Tuning a minibinder against a TIGR02646 family protein

The binder covers a mostly helical surface of its target, a TIGR02646 family protein from Gammaproteobacteria, where hydrophobic side chains lie among many acidic ones and a few basic ones. All structures and outcomes here are computed predictions, plausible but untested by experiment.

Target sequence: MKKLVRSNAPACLANLVSGRDGWESADKTQIWEAIDIMQGGFCAYCECKLSRKHIEHFKTRTSYTHLTFDWNNLFGSCGDSSQKGGWKRCGIYKDNGAGAYDPEHLIKPDIDNPSDYLLFLTTGDVRPHANLSAEDKFIATETIRVLNLNNDPVLFGSRKSAIIAELKEIEVFYELMAEQTGDDFDELLQDELSRIKSLEFSTALTHAWCYNTKY

Starting binder: MSKEKREVIEAVQRLLIKAFGPSIEERLKKLYARLLYVKVGLPGISAKEIGRLGEKYLEERRKELPSATKKEKVKILIEALEKAANEIRRRSQ

Folding the sequences together gives this model.
């Protein structure tokens, strides 16, 4: 999960009123255009490349009907409602599988910086970051649980495979550059970090590149 | 990047093809050549001479390459390039 910068609200939302208008009245093409600007074609939560996808209400329409057309409440998430039993993560899990939760205890990636809360391990796991306050650790723990970021076999397997592919490169890079400092090293590392920003699970890959050298 | 730096990196890329085979991924070839340029200390070294002597010393290690891992091939290249670069530096002293 990475920090998102909100794009401009889609014009179609400006004249829609909760309680008067149904969600079907929203121009989904305009909303997806704005989401794709904000998210680059990746899931807001797990960073998989979006193929089967839905417009995610961070606060559900059932409990927060007044936020139905609020741009700041919308993300793109992996999974769609046509797949029964196949999608067990992110927005679909949050809305259907997580049980009770308080949305104020979740990382909201357009407001919060998720890298302050979450650490991705080379094992494929995600954990609360080190040295968090009790409150921030609870937020990290609830976010991992409610979005099912560790326990969906497909997500875990895909994330781990992406990390393993990078580990071979990381090992050679740091063996050659061991105990090296200076502008050439920093330039080469930044080039690799820039390359992985366009990949699935780029936060997990960044953590593997930046923290894996310390065992 | 200066013309001189580019030419040295291109010479090292040709040695990478020789060590890894023509199927080496283009991105890895470029990355490893830049890493070897820094690791061996190739600034100021003639591209023609490092290519010629690098090939000579890599050829002396040819029998080790088919069974070598990626890391071992890179290490063999470091050693070949260090030997070549040291010879070139001695001539300029």
């Amino acid at each position: 999960m990475k920090k998102l910068v909100r794009s401009n609200a889609p014009a179609c939302l400006a004249n829609l009123v909760s309680g008067r208008d149904g969600w079907e009245s929203a121009d989904k093409t305009q909303i997806w255009e704005a989401i794709d600007i904000m998210q680059g074609g990746f899931c807001a939560y797990c960073e998989c490349k979006l193929s089967r996808k839905h417009i995610e209400h961070f606060k559900t329409r059932t409990s927060y009907t007044h936020l139905t057309f609020d741009w700041n409440n919308l993300f793109g998430s992996c999974g769609d409602s046509s797949q029964k039993g196949g999608w067990k993560r992110c927005g679909i899990y949050k809305d259907n599988g997580a049980g009770a939760y308080d949305p104020e205890h979740l990382i909201k990636p357009d407001i919060d910086n998720p890298s302050d809360y979450l650490l991705f391990l080379t094992t494929g796991d995600v954990r609360p970051h080190a040295n968090l306050s009790a409150e921030d650790k609870f937020i990290a723990t609830e976010t991992i649980r409610v979005l099912n970021l560790n326990n969906d076999p497909v997500l875990f397997g895909s994330r781990k495979s992406a990390i393993i592919a990078e580990l071979k490169e990381i090992e050679v890079f740091y063996e050659l550059m061991a105990e090296q400092t200076g502008d050439d090293f920093d330039e080469l590392l930044q080039d690799e970090l820039s390359r992985i920003k366009s990949l699935e699970f780029s936060t997990a890959l960044t953590h593997a590149w930046c923290y894996n050298t310390k065992y | 990047m200066s013309k001189e730096k580019r030419e040295v990196i291109e010479a090292v890329q040709r040695l990478l093809i020789k060590a890894f085979g023509p199927s080496i991924e283009e991105r890895l070839k470029k990355l490893y050549a830049r890493l070897l340029y820094v690791k061996v200390g190739l600034p100021g070294i003639s591209a023609k001479e490092i290519g010629r002597l690098g090939e000579k010393y890599l050829e002396e290690r040819r029998k080790e390459l088919p069974s070598a891992t990626k890391k071992e091939k890179v290490k063999i290249l470091i050693e070949a390039l260090e030997k070549a670069a040291n010879e070139i530096r001695r001539r300029s002293q």

Each trial makes one substitution in the baseline, the best design so far. Residues cited with numbers up to 93 are the binder's, and higher numbers are the target's.

In binder helix 2, Y32 hydrogen-bonds to target E169 and rests against V172, so what does Y32F do? It ranks lower. No reliable bound arrangement emerges, so the new contacts are unknown, but the missing hydroxyl is the likely cause.

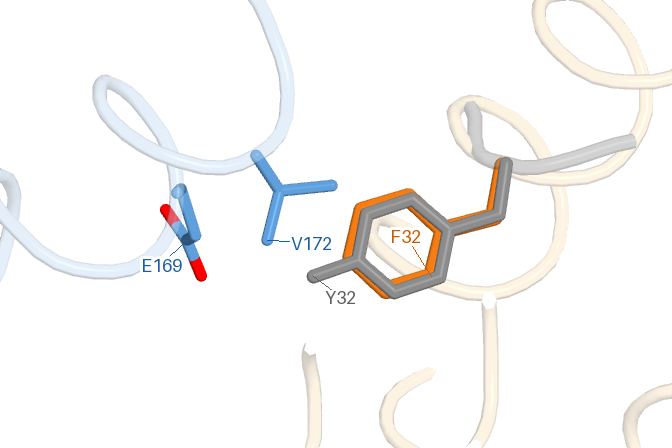
Y32F beside target E169 and V172, with the old side chain gray, the new one orange and target residues blue. Only one of the repeated predictions is pictured each time, with dashes for its possible hydrogen bonds; the text counts only contacts that most of the models share.

What happens with L28S, which replaces a helix 2 leucine lying against target E169? The design ranks higher and becomes the baseline. Serine hydrogen-bonds to E169, probably suiting the carboxylate better than a hydrocarbon does. Nearby, Y32 settles against E169, and R27 moves its salt bridge from target E192 to E166.

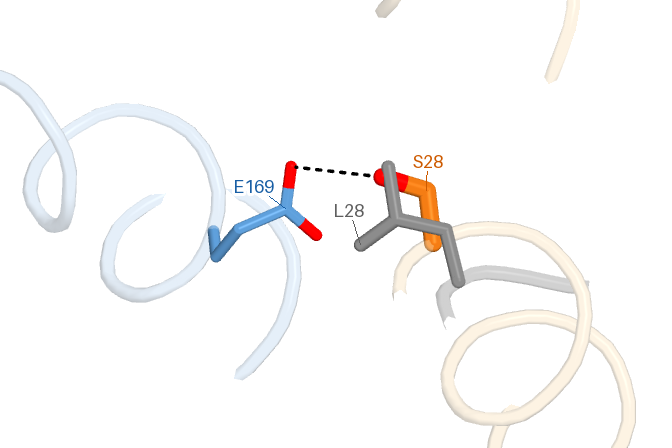
L28S beside target E169.

K39, in helix 2, only grazes target L176 and M177. Does K39R change anything? It is predicted to be neutral and is not kept. Arginine contacts L176 and hydrogen-bonds to the backbone of E175 and L176, but V38 loses touch with M177, so gains and losses may cancel.

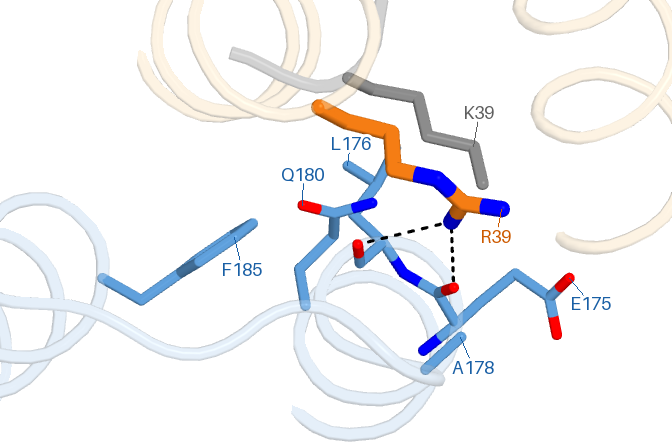
K39R with target E175, L176 and Q180.

R27, in helix 2, forms a salt bridge with target E166 while lying against the like-charged R195. How does R27Q fare? It ranks far lower, and its placement on the target is uncertain. Pairing a positive charge with this acidic surface probably matters more than relieving repulsion from R195.

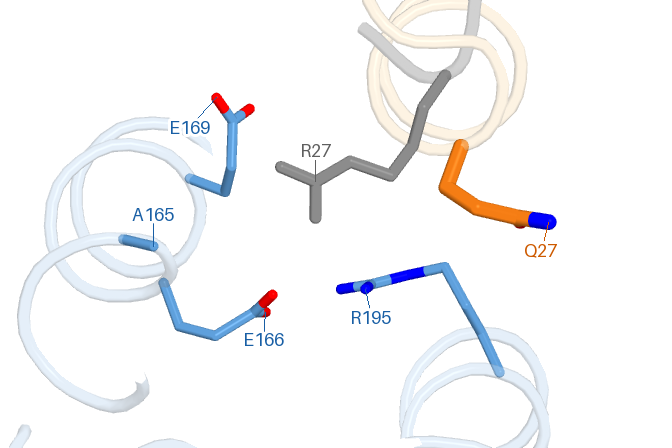
R27Q with target A165, E166, E169 and R195.

In helix 4, K71 forms salt bridges with target E171 and E175. What follows from K71L? It outperforms the baseline by a wide margin in silico and is carried forward. Leucine packs against V172 and E175, while binder K75 takes over the E175 salt bridge and L36 reaches target L176. The design seems to gain hydrophobic contact while retaining some charge pairing.

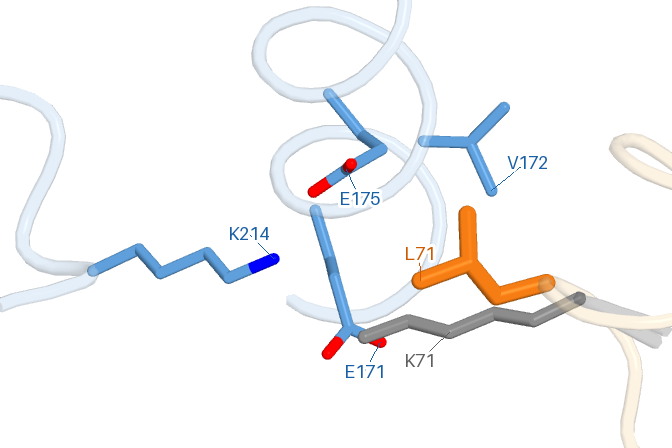
K71L with target E171, V172 and E175.

How about R34K, where the helix 2 arginine touches target L188 and pairs with D191? The ranking hardly moves, and the baseline stays. Lysine makes both contacts too, suggesting that either positive side chain serves.

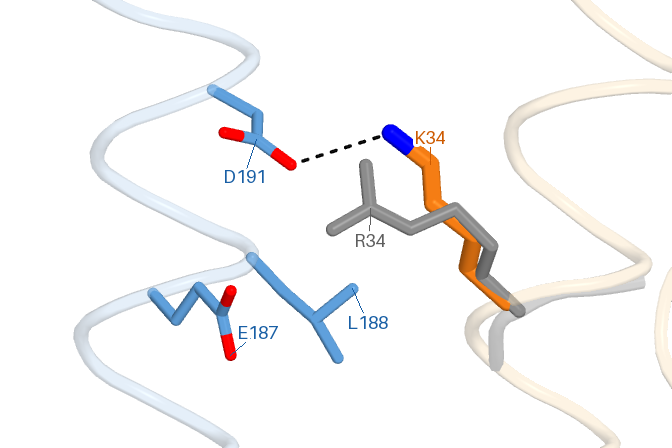
R34K with target E187, L188 and D191.

L53, in helix 3, has no lasting contact with the target. Does L53I matter? It is predicted to be harmless but is not adopted. Isoleucine also stays out of the interface, which probably explains the indifference.

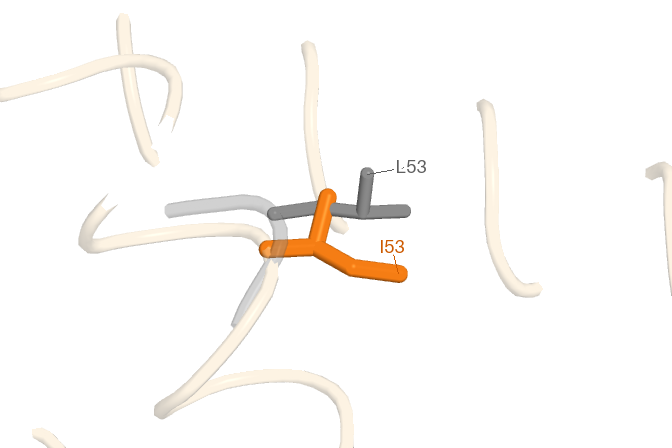
L53I, with no target residue close enough to draw.

V38, in helix 2, sits against target M177 and D184. What does V38S bring? It is predicted to be deleterious. Serine hydrogen-bonds to D184 but gives up M177, and binder L36 loses target L176. The polar gains, including a salt bridge from R34 to target E187, apparently fail to repay the lost packing.

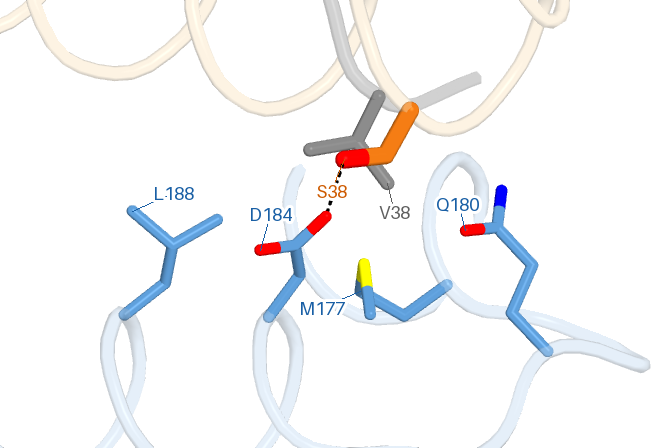
V38S with target M177, Q180, D184 and L188.

L35, in helix 2, nestles among target F173, L176 and M177. How does L35A compare? It ranks about the same, so leucine stays. Alanine still touches L176 and M177, and binder L31 now reaches F173, perhaps compensating for the smaller side chain.

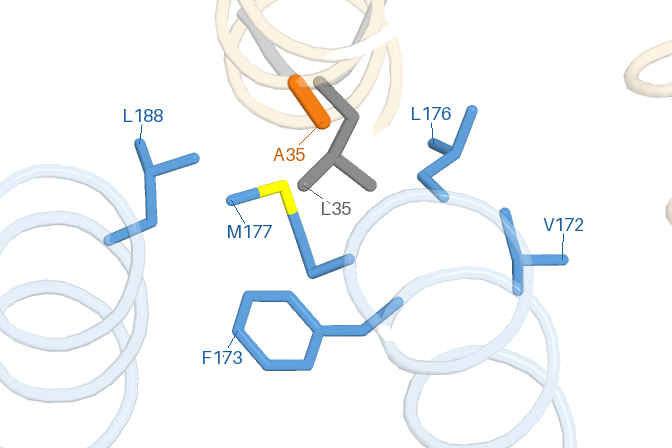
L35A with target F173, L176 and M177.

What comes of I78L, at a helix 4 isoleucine that contacts target L176? It is superior by the score and becomes the baseline. Leucine has no persistent target contact, and binder K39 also loses L176, so the contacts do not explain the gain.

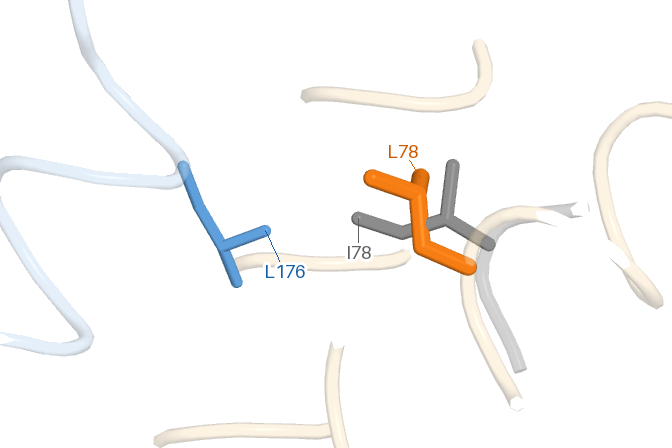
I78L with target L176.

With V38 still against target M177 and D184, how does V38Y do? It underperforms in silico. Tyrosine lies against D184 and L188 but, like serine, leaves M177, which suggests that valine's fit against the methionine is what counts.

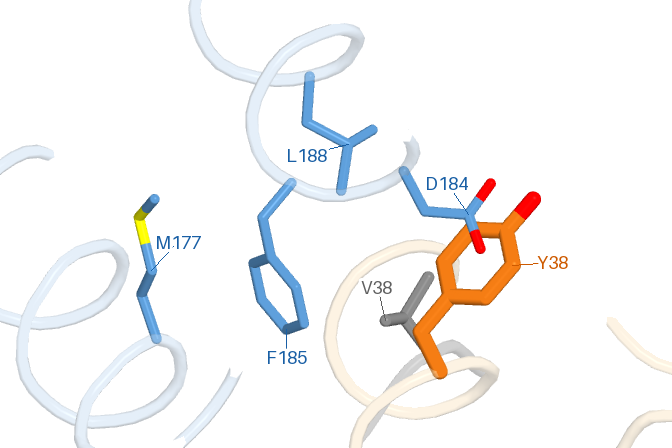
V38Y with target M177, D184, F185 and L188.

S28 hydrogen-bonds to target E169, so what is the effect of S28K? It is predicted to be harmful. Lysine forms a salt bridge with E169, but Y32 stops packing there and R27 swings from target E166 back to E192. Leucine gave the same arrangement, so larger side chains here may displace their neighbours.

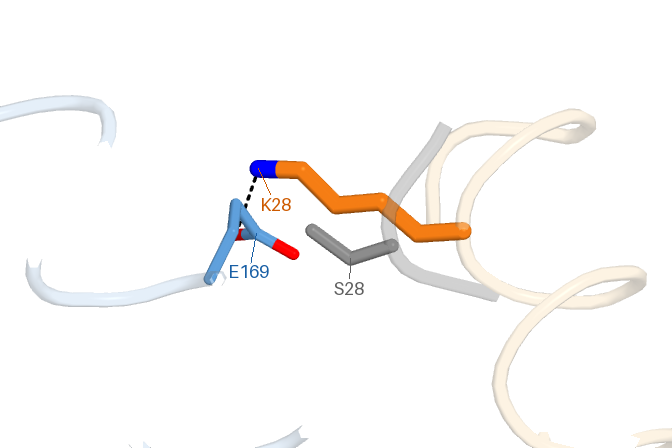
S28K beside target E169.

L35 now touches target V172, F173, L176 and M177. Where does L35F rank? It is inferior by the score. The ring trades M177 for L188, and binder E25 comes near the like-charged target E169. Since alanine is tolerated, excess bulk is the likely problem.

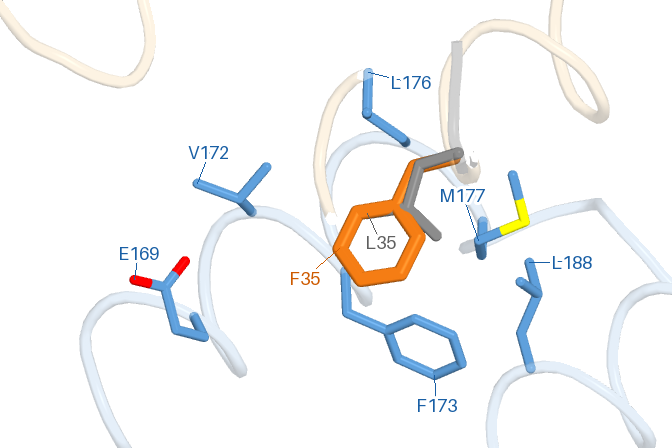
L35F with target V172, F173, L176, M177 and L188.

K70, in helix 4, forms a salt bridge with target E169 and touches V172. What does the charge reversal K70E do? It is predicted to be beneficial and joins the baseline. Glutamate lies against target K168, while R27 gains a salt bridge to E169 and a hydrogen bond to the A165 backbone. Removing the lysine may free E169 for R27, outweighing the loss of Y32's hydrogen bond and the approach of E25 to E169.

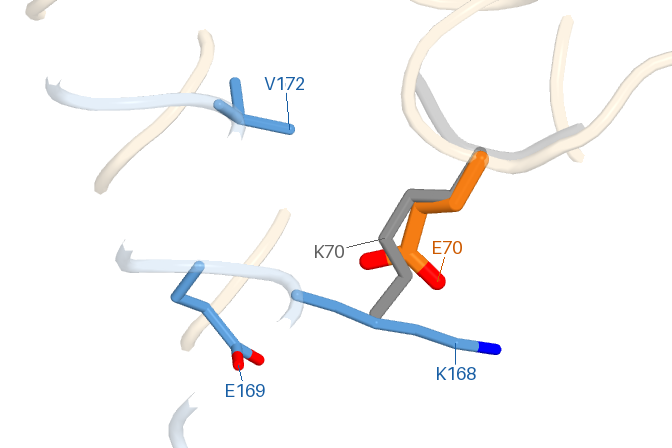
K70E with target K168, E169 and V172.

On this baseline, where R34 still contacts target L188 and D191, what does R34K do? It is again predicted to be neutral and is left out. Lysine loses L188 but keeps the D191 salt bridge, suggesting that this packing contributes little.

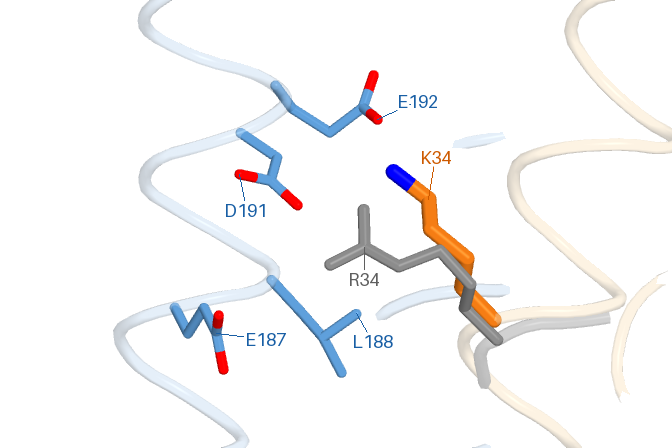
R34K with target E187, L188, D191 and E192.

The best design overall is L28S+K70E+K71L+I78L, which ranks far higher than the start and has a confidently predicted interface.

Final binder: MSKEKREVIEAVQRLLIKAFGPSIEERSKKLYARLLYVKVGLPGISAKEIGRLGEKYLEERRKELPSATELEKVKILLEALEKAANEIRRRSQ

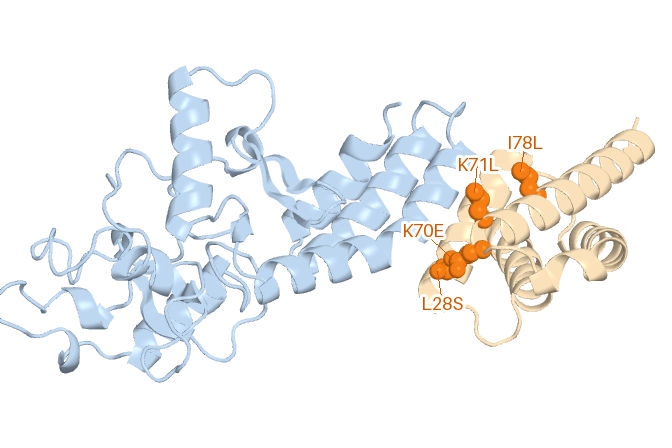
The final complex, with the target pale blue, the binder pale orange and the side chains that differ from the start as orange spheres.

For this target, the predictions favor a binder whose helices 2 and 4 cover the hydrophobic residues V172, F173, L176 and M177 with modestly sized nonpolar side chains. That means leucine rather than lysine at binder position 71, valine at 38, and leucine or alanine at 35. Tyrosine is preferred to phenylalanine at 32, although its hydrogen bond does not persist, and leucine is preferred at 78 for unclear reasons.

Around that patch, they favor arginine at binder position 27 for target E166 and E169, a small hydrogen-bonding serine at 28, either arginine or lysine at 34 for target D191, and glutamate at 70 beside target K168. They argue against removing the charge at 27, placing a long side chain at 28, putting aromatic bulk at 35 or 38, or trading valine's packing at 38 for a hydrogen bond.